The target was an HTH cro/C1-type domain-containing protein.

Target sequence: MDIQFSRYDTVDYLQTEEDMVAYLDAVMEDGDPALIAAALGDIARARNLSRLAREVGMSRQGLDKALSGKGNPSLATVLKVAKALGLRLAFQTARQG

Starting minibinder sequence: SYETVEVEKDTSDGEPFAEFEKVEGFRVTVIVAKDKDDPSLMVLKIVVRNKKNRVVKPIRVTFVPGGIYRAKFTLDKKLAQ

Every structure and binding effect described here was computed, not measured.

## Mutant 1: position 18

With tyrosine in place of the binder's Ala18, the running best, then the starting design, was predicted to remain by far the better binder. Ala18 had rested against target Tyr23 and hydrogen-bonded to it through the backbone. The mutant could not be placed reliably on the target, perhaps because a ring did not fit where a methyl group had sat.

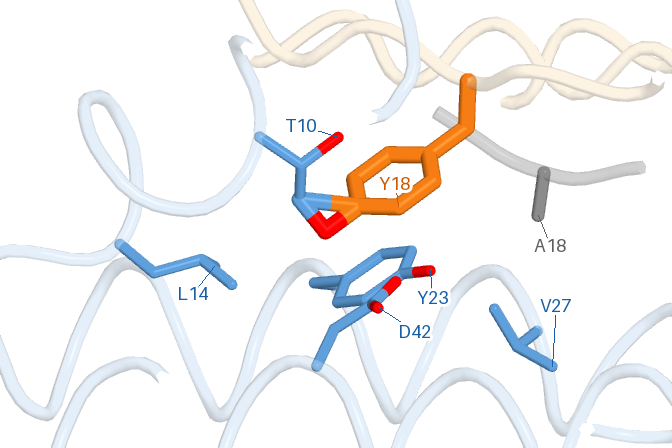
Tyrosine (orange) in place of binder Ala18 (gray), with target residues in blue, including Thr10, Tyr23 and Val27. Each close-up shows one of several predicted models, with close polar atoms joined by dashes; the text follows the consensus of the predictions, so the two can differ.

## Mutant 2: positions 18 and 20

For leucine in place of the binder's Ala18 and methionine in place of its Phe20, the predicted effect on binding was strongly unfavorable. Phe20 had nestled among target Tyr13, Leu14, Asp19 and Tyr23, sharing that last residue with Ala18. No dependable complex emerged. Crowding at one position or loss of the ring at the other could have been responsible.

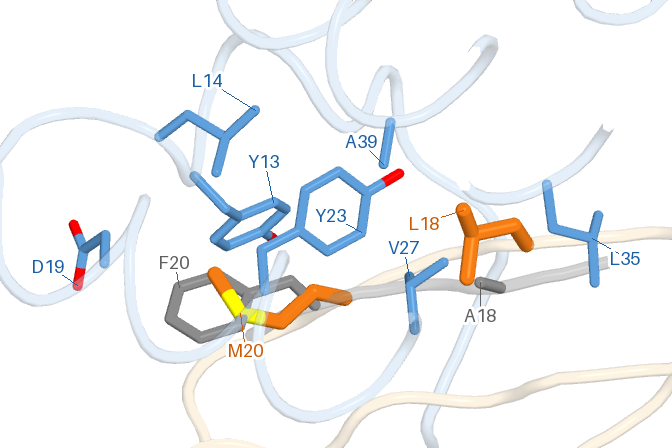
Leucine and methionine in place of binder Ala18 and Phe20, with target Tyr13, Leu14, Tyr23 and Leu35.

## Mutant 3: positions 27 and 29

Once the binder had lysine in place of Arg27 and serine in place of Thr29, its modelled hold loosened. Lysine kept the salt bridge to target Asp19 but lost arginine's packing against target Glu18 and Ala22. Serine, lacking threonine's methyl group, only grazed target Tyr23 and Ala26, where threonine had packed. Thinner coverage of this helix probably mattered, though neither edit was tested alone.

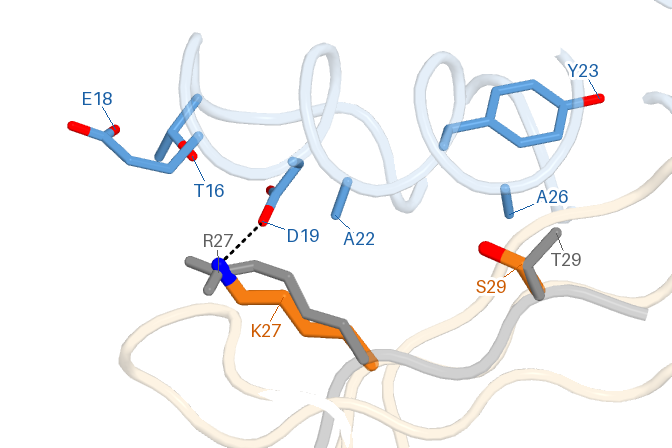
Lysine and serine in place of binder Arg27 and Thr29, with target Glu18, Asp19, Ala22, Tyr23 and Ala26.

## Mutant 4: position 20

Judged against the running best, asparagine in place of the binder's Phe20 conferred greatly diminished predicted binding. The mutant found no convincing position on the target. A small polar amide was presumably a poor substitute for a ring lying against target Tyr13, Leu14 and Tyr23.

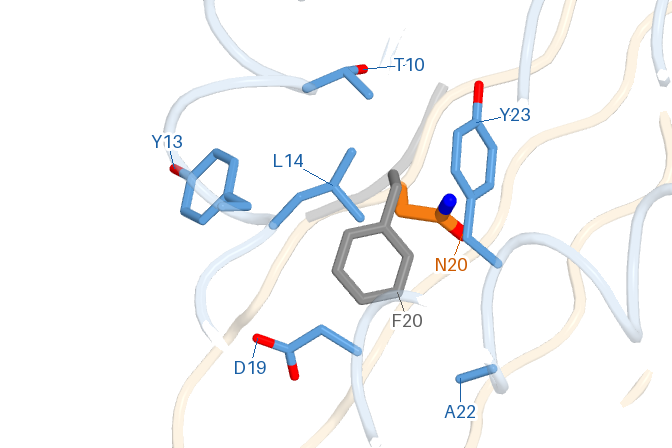
Asparagine in place of binder Phe20, laid onto the earlier design's pose, with target Tyr13, Leu14, Asp19 and Tyr23.

## Mutant 5: position 17

Of the running best and a mutant with tryptophan in place of the binder's Phe17, the better predicted binder was the running best, by a wide margin. Phe17 had only brushed target Leu35, and the mutant's placement was uncertain, so the contacts did not explain a loss this large.

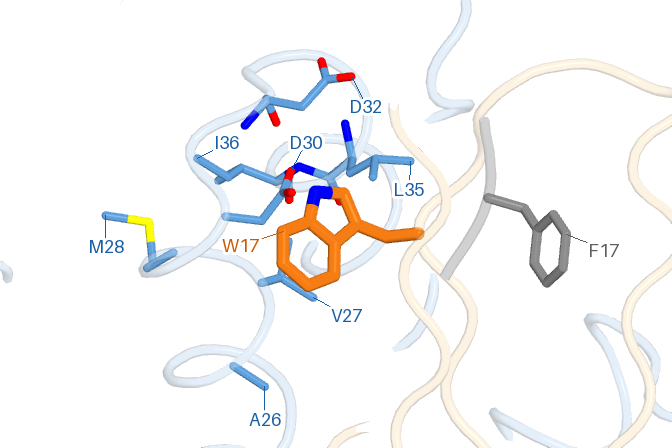
Tryptophan in place of binder Phe17, laid onto the earlier design's pose, with target Val27, Asp30 and Leu35.

## Mutant 6: positions 19 and 20

If the binder took alanine in place of Glu19 and valine in place of Phe20, the running best was expected to stay far ahead. Glu19 had lain against target Phe5 and Ser6, while Phe20 occupied the patch around target Tyr13 and Tyr23. Both side chains shrank and no trustworthy arrangement remained, but this pairing could not separate their effects.

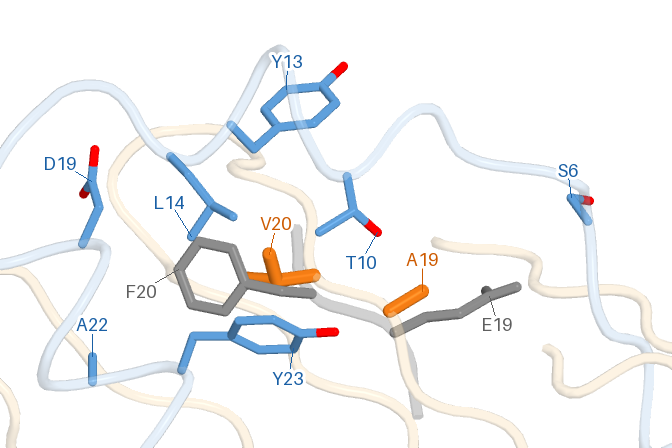
Alanine and valine in place of binder Glu19 and Phe20, with target Ser6, Thr10, Tyr13 and Tyr23.

## Mutant 7: position 16

The prediction for alanine in place of the binder's Pro16 was a sharply unfavorable effect on binding. This loop proline had leaned on target Leu35, and the mutant had no well-defined bound position. Proline's ring may have supplied both a nonpolar contact and a restraint on the backbone entering the second strand.

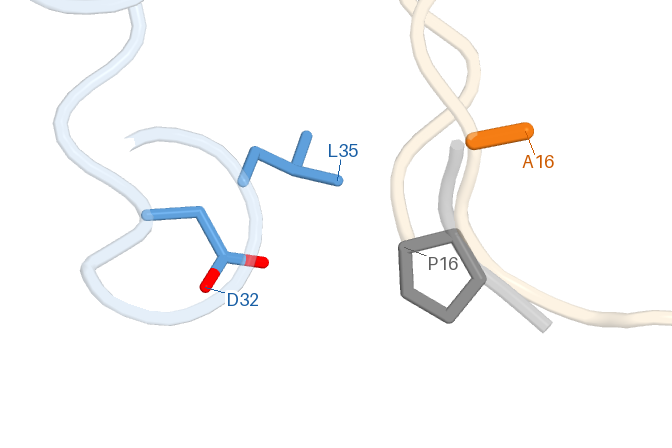
Alanine in place of binder Pro16, laid onto the earlier design's pose, with target Asp32 and Leu35.

## Mutant 8: position 20

With valine in place of Phe20 as its only edit, the binder's predicted grip loosened drastically. Again there was no reliable complex, so this edit alone sufficed for a loss like that of mutant 6. Valine is hydrophobic, but it probably lacked the reach and flat face to span target Tyr13, Leu14 and Tyr23.

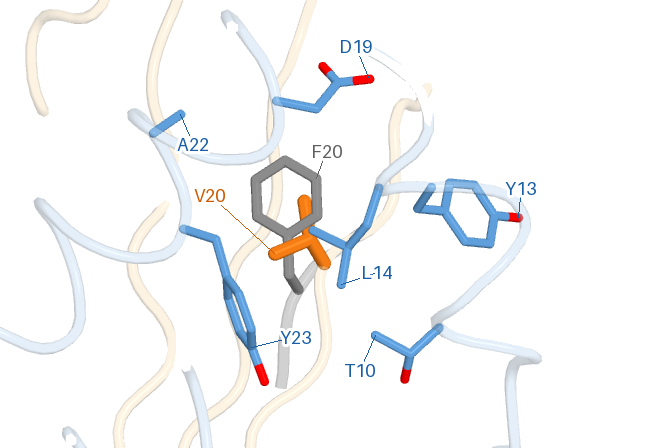
Valine in place of binder Phe20, with target Thr10, Tyr13, Leu14 and Tyr23.

## Mutant 9: position 53

Compared with the running best, tyrosine in place of the binder's Asn53 gave much poorer computed binding. From its loop, Asn53 had hydrogen-bonded to the backbone of target Glu18. The longer tyrosine likely could not reproduce that geometry, although the mutant's structure was too uncertain to show this.

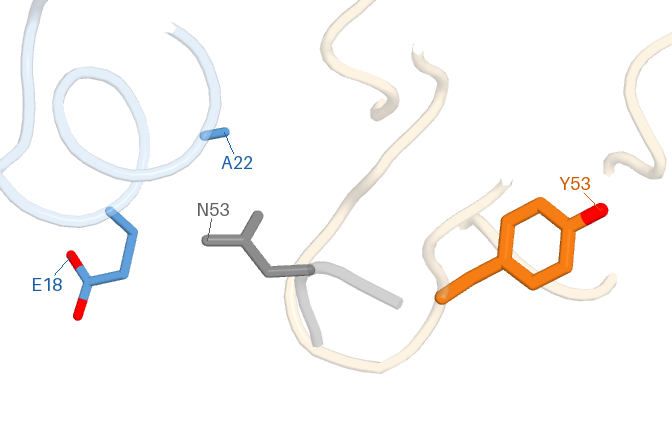
Tyrosine in place of binder Asn53, laid onto the earlier design's pose, with target Glu18 and Ala22.

## Mutant 10: position 19

Between the running best and a mutant with glycine in place of the binder's Glu19, the better predicted binder was the mutant. Glutamate's packing against target Phe5 and Ser6 disappeared, and glycine only skimmed target Thr10 and Tyr23. However, binder Val30 now met target Phe5. Removing a charged side chain may have let that ring settle onto a more nonpolar surface. Gly19 was carried forward.

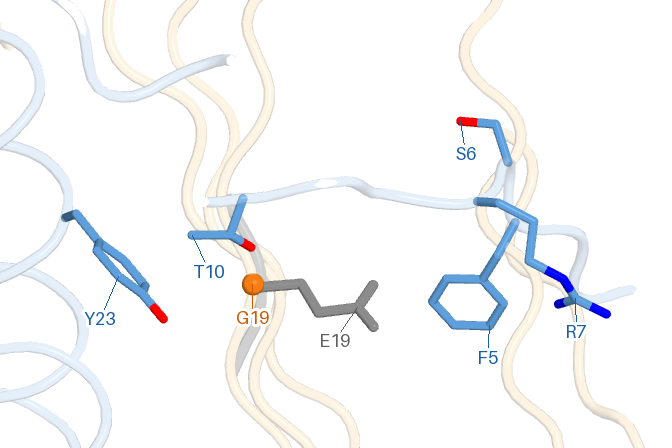
Glycine in place of binder Glu19, with target Phe5, Ser6, Thr10 and Tyr23.

## Mutant 11: position 20

If the Gly19 binder also took valine in place of Phe20, the running best was predicted to bind far better than the mutant. Phe20 had still been seated against target Tyr13, Leu14, Asp19 and Tyr23, and valine once more left no credible complex. Glycine next door apparently did nothing to make the ring dispensable.

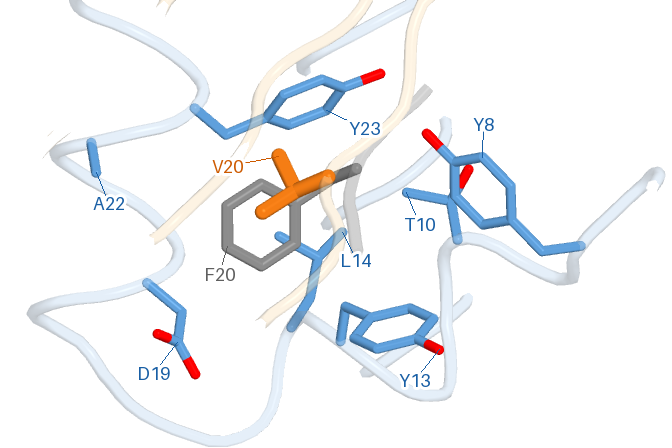
Valine in place of Phe20 in the Gly19 binder, with target Tyr13, Leu14, Asp19 and Tyr23.

## Mutant 12: positions 21 and 33

For valine in place of the binder's Glu21 and threonine in place of its Ala33, the computed effect on binding was favorable. In the running best, Glu21 had lain against target Tyr8 and Tyr13. Valine kept Tyr13 and exchanged Tyr8 for target Ile3 and Phe5, plausible partners for a branched, nonpolar strand residue.

Threonine, like the alanine before it, made only glancing contacts around target Asp30 and Leu35, while binder Ala18 gained packing against Leu35. The contacts changed more at position 21, but neither edit was isolated. Both joined the running best.

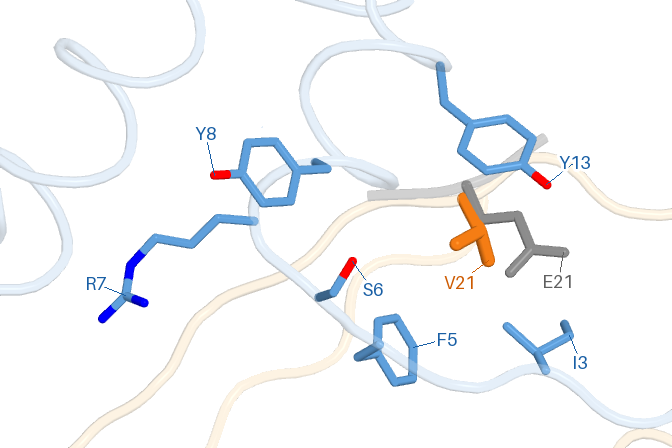
Valine in place of binder Glu21, with target Ile3, Phe5, Tyr8 and Tyr13.

## Mutant 13: position 58

Provided arginine stood in place of Pro58, the binder's hold was predicted to tighten. Proline, in the fifth strand, had made no consistent contact with the target. Arginine formed a salt bridge with target Glu29, and binder Val7 gained contact with target Ile3. The charge pair probably helped, as might removing a proline from a strand. Arg58 was kept.

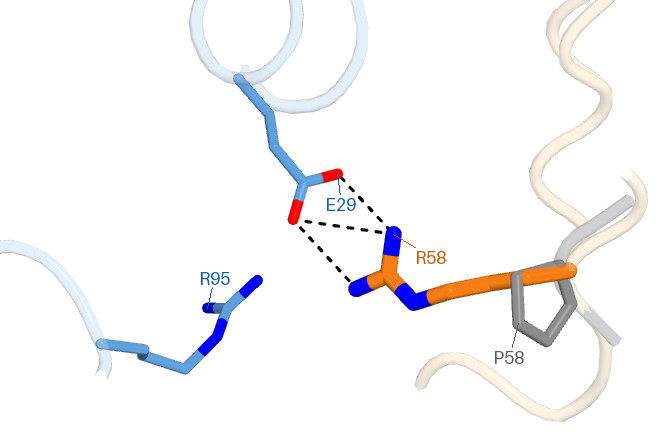
Arginine in place of binder Pro58, with target Glu29 and Arg95.

## Mutant 14: position 29

Judged against the running best, glutamate in place of the binder's Thr29 conferred far weaker predicted binding. Threonine had packed against target Tyr23 and Ala26, whereas glutamate lay against Ala22 and Ala26. Binder Arg27 lost its contact with target Ala22, and binder Val5 and Val7 lost theirs with target Ile3. A carboxylate on the nonpolar face of an acidic helix may have unsettled the wider interface.

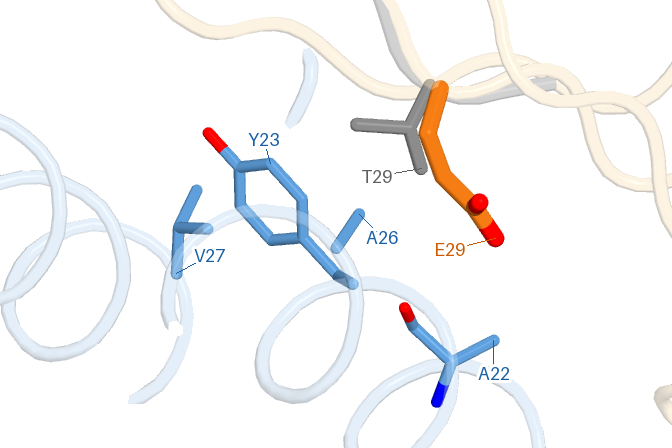
Glutamate in place of binder Thr29, with target Ala22, Tyr23, Ala26 and Val27.

## Mutant 15: positions 18 and 22

Of the running best and a binder with lysine in place of Ala18 and glutamate in place of Lys22, the predictions heavily favored the running best. Ala18 had fitted against target Tyr23 and Leu35. Lys22 had lain along target Tyr13, hydrogen-bonded to target Gln15 and formed a salt bridge with target Asp19. The mutant could not be positioned with confidence. Bulk at position 18, repulsion at position 22, or both could have been the cause.

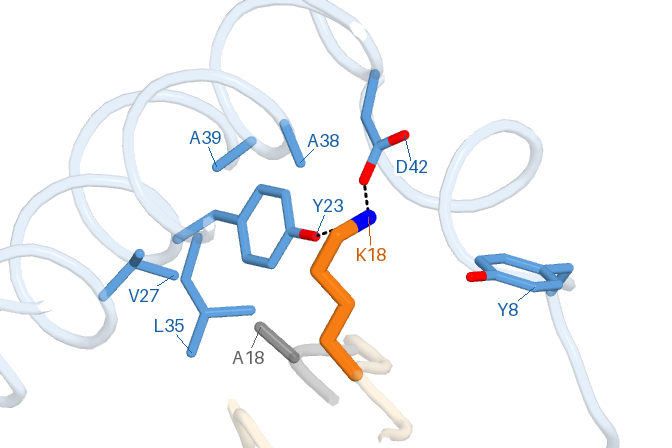
Lysine in place of binder Ala18, with target Tyr23, Val27, Leu35 and Asp42.

## Mutant 16: position 31

With methionine in place of the binder's Ile31, the running best was roughly matched in predicted binding. Methionine kept isoleucine's contacts with target Val27 and Asp30 and added target Ala26 and Leu35. Binder Thr33 settled against target Asp32 and Leu35, but binder Pro16 lost its contact with Leu35. The gains and the loss may have cancelled, and Ile31 stayed.

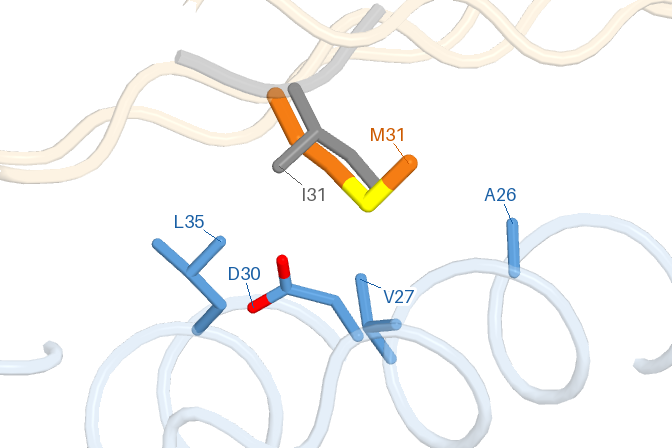
Methionine in place of binder Ile31, with target Ala26, Val27, Asp30 and Leu35.

## What the target wanted

The best design overall was mutant 13, carrying Gly19, Val21, Thr33 and Arg58. It was predicted to bind far better than the start, with a confidently modelled interface.

Final sequence: SYETVEVEKDTSDGEPFAGFVKVEGFRVTVIVTKDKDDPSLMVLKIVVRNKKNRVVKRIRVTFVPGGIYRAKFTLDKKLAQ

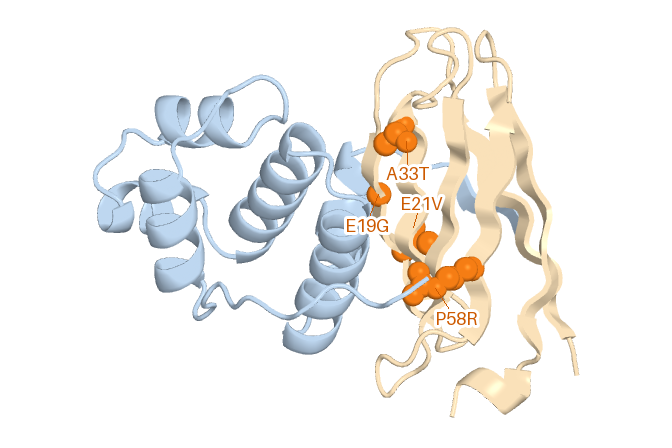
The whole final complex, with the target pale blue, the binder pale orange and the side chains that differ from the start as orange spheres.

The predictions favored an interface centered on the binder's second strand. They called for an aromatic Phe20 against target Tyr13, Leu14 and Tyr23, with a backbone hydrogen bond to target Thr10. Beside it they favored a small Ala18, glycine at position 19 and, tested only alongside Thr33, a nonpolar Val21 facing target Ile3 and Phe5. The binder's first strand also paired, backbone to backbone, with target Met1, Ile3 and Phe5.

Around that center, the favored design answered acidic residues with positive charge: binder Lys22 and Arg27 met target Asp19, binder Lys45 met target Asp30, and binder Arg58 met target Glu29. It kept a compact Thr29 against the target helix, and Pro16 and the hydrogen-bonding Asn53 in its loops. Position 31 accepted either isoleucine or methionine.

The predictions argued against replacing the binder's Phe20 ring or its Pro16, putting larger aromatic side chains at positions 17, 18 or 53, and placing a negative charge at position 29.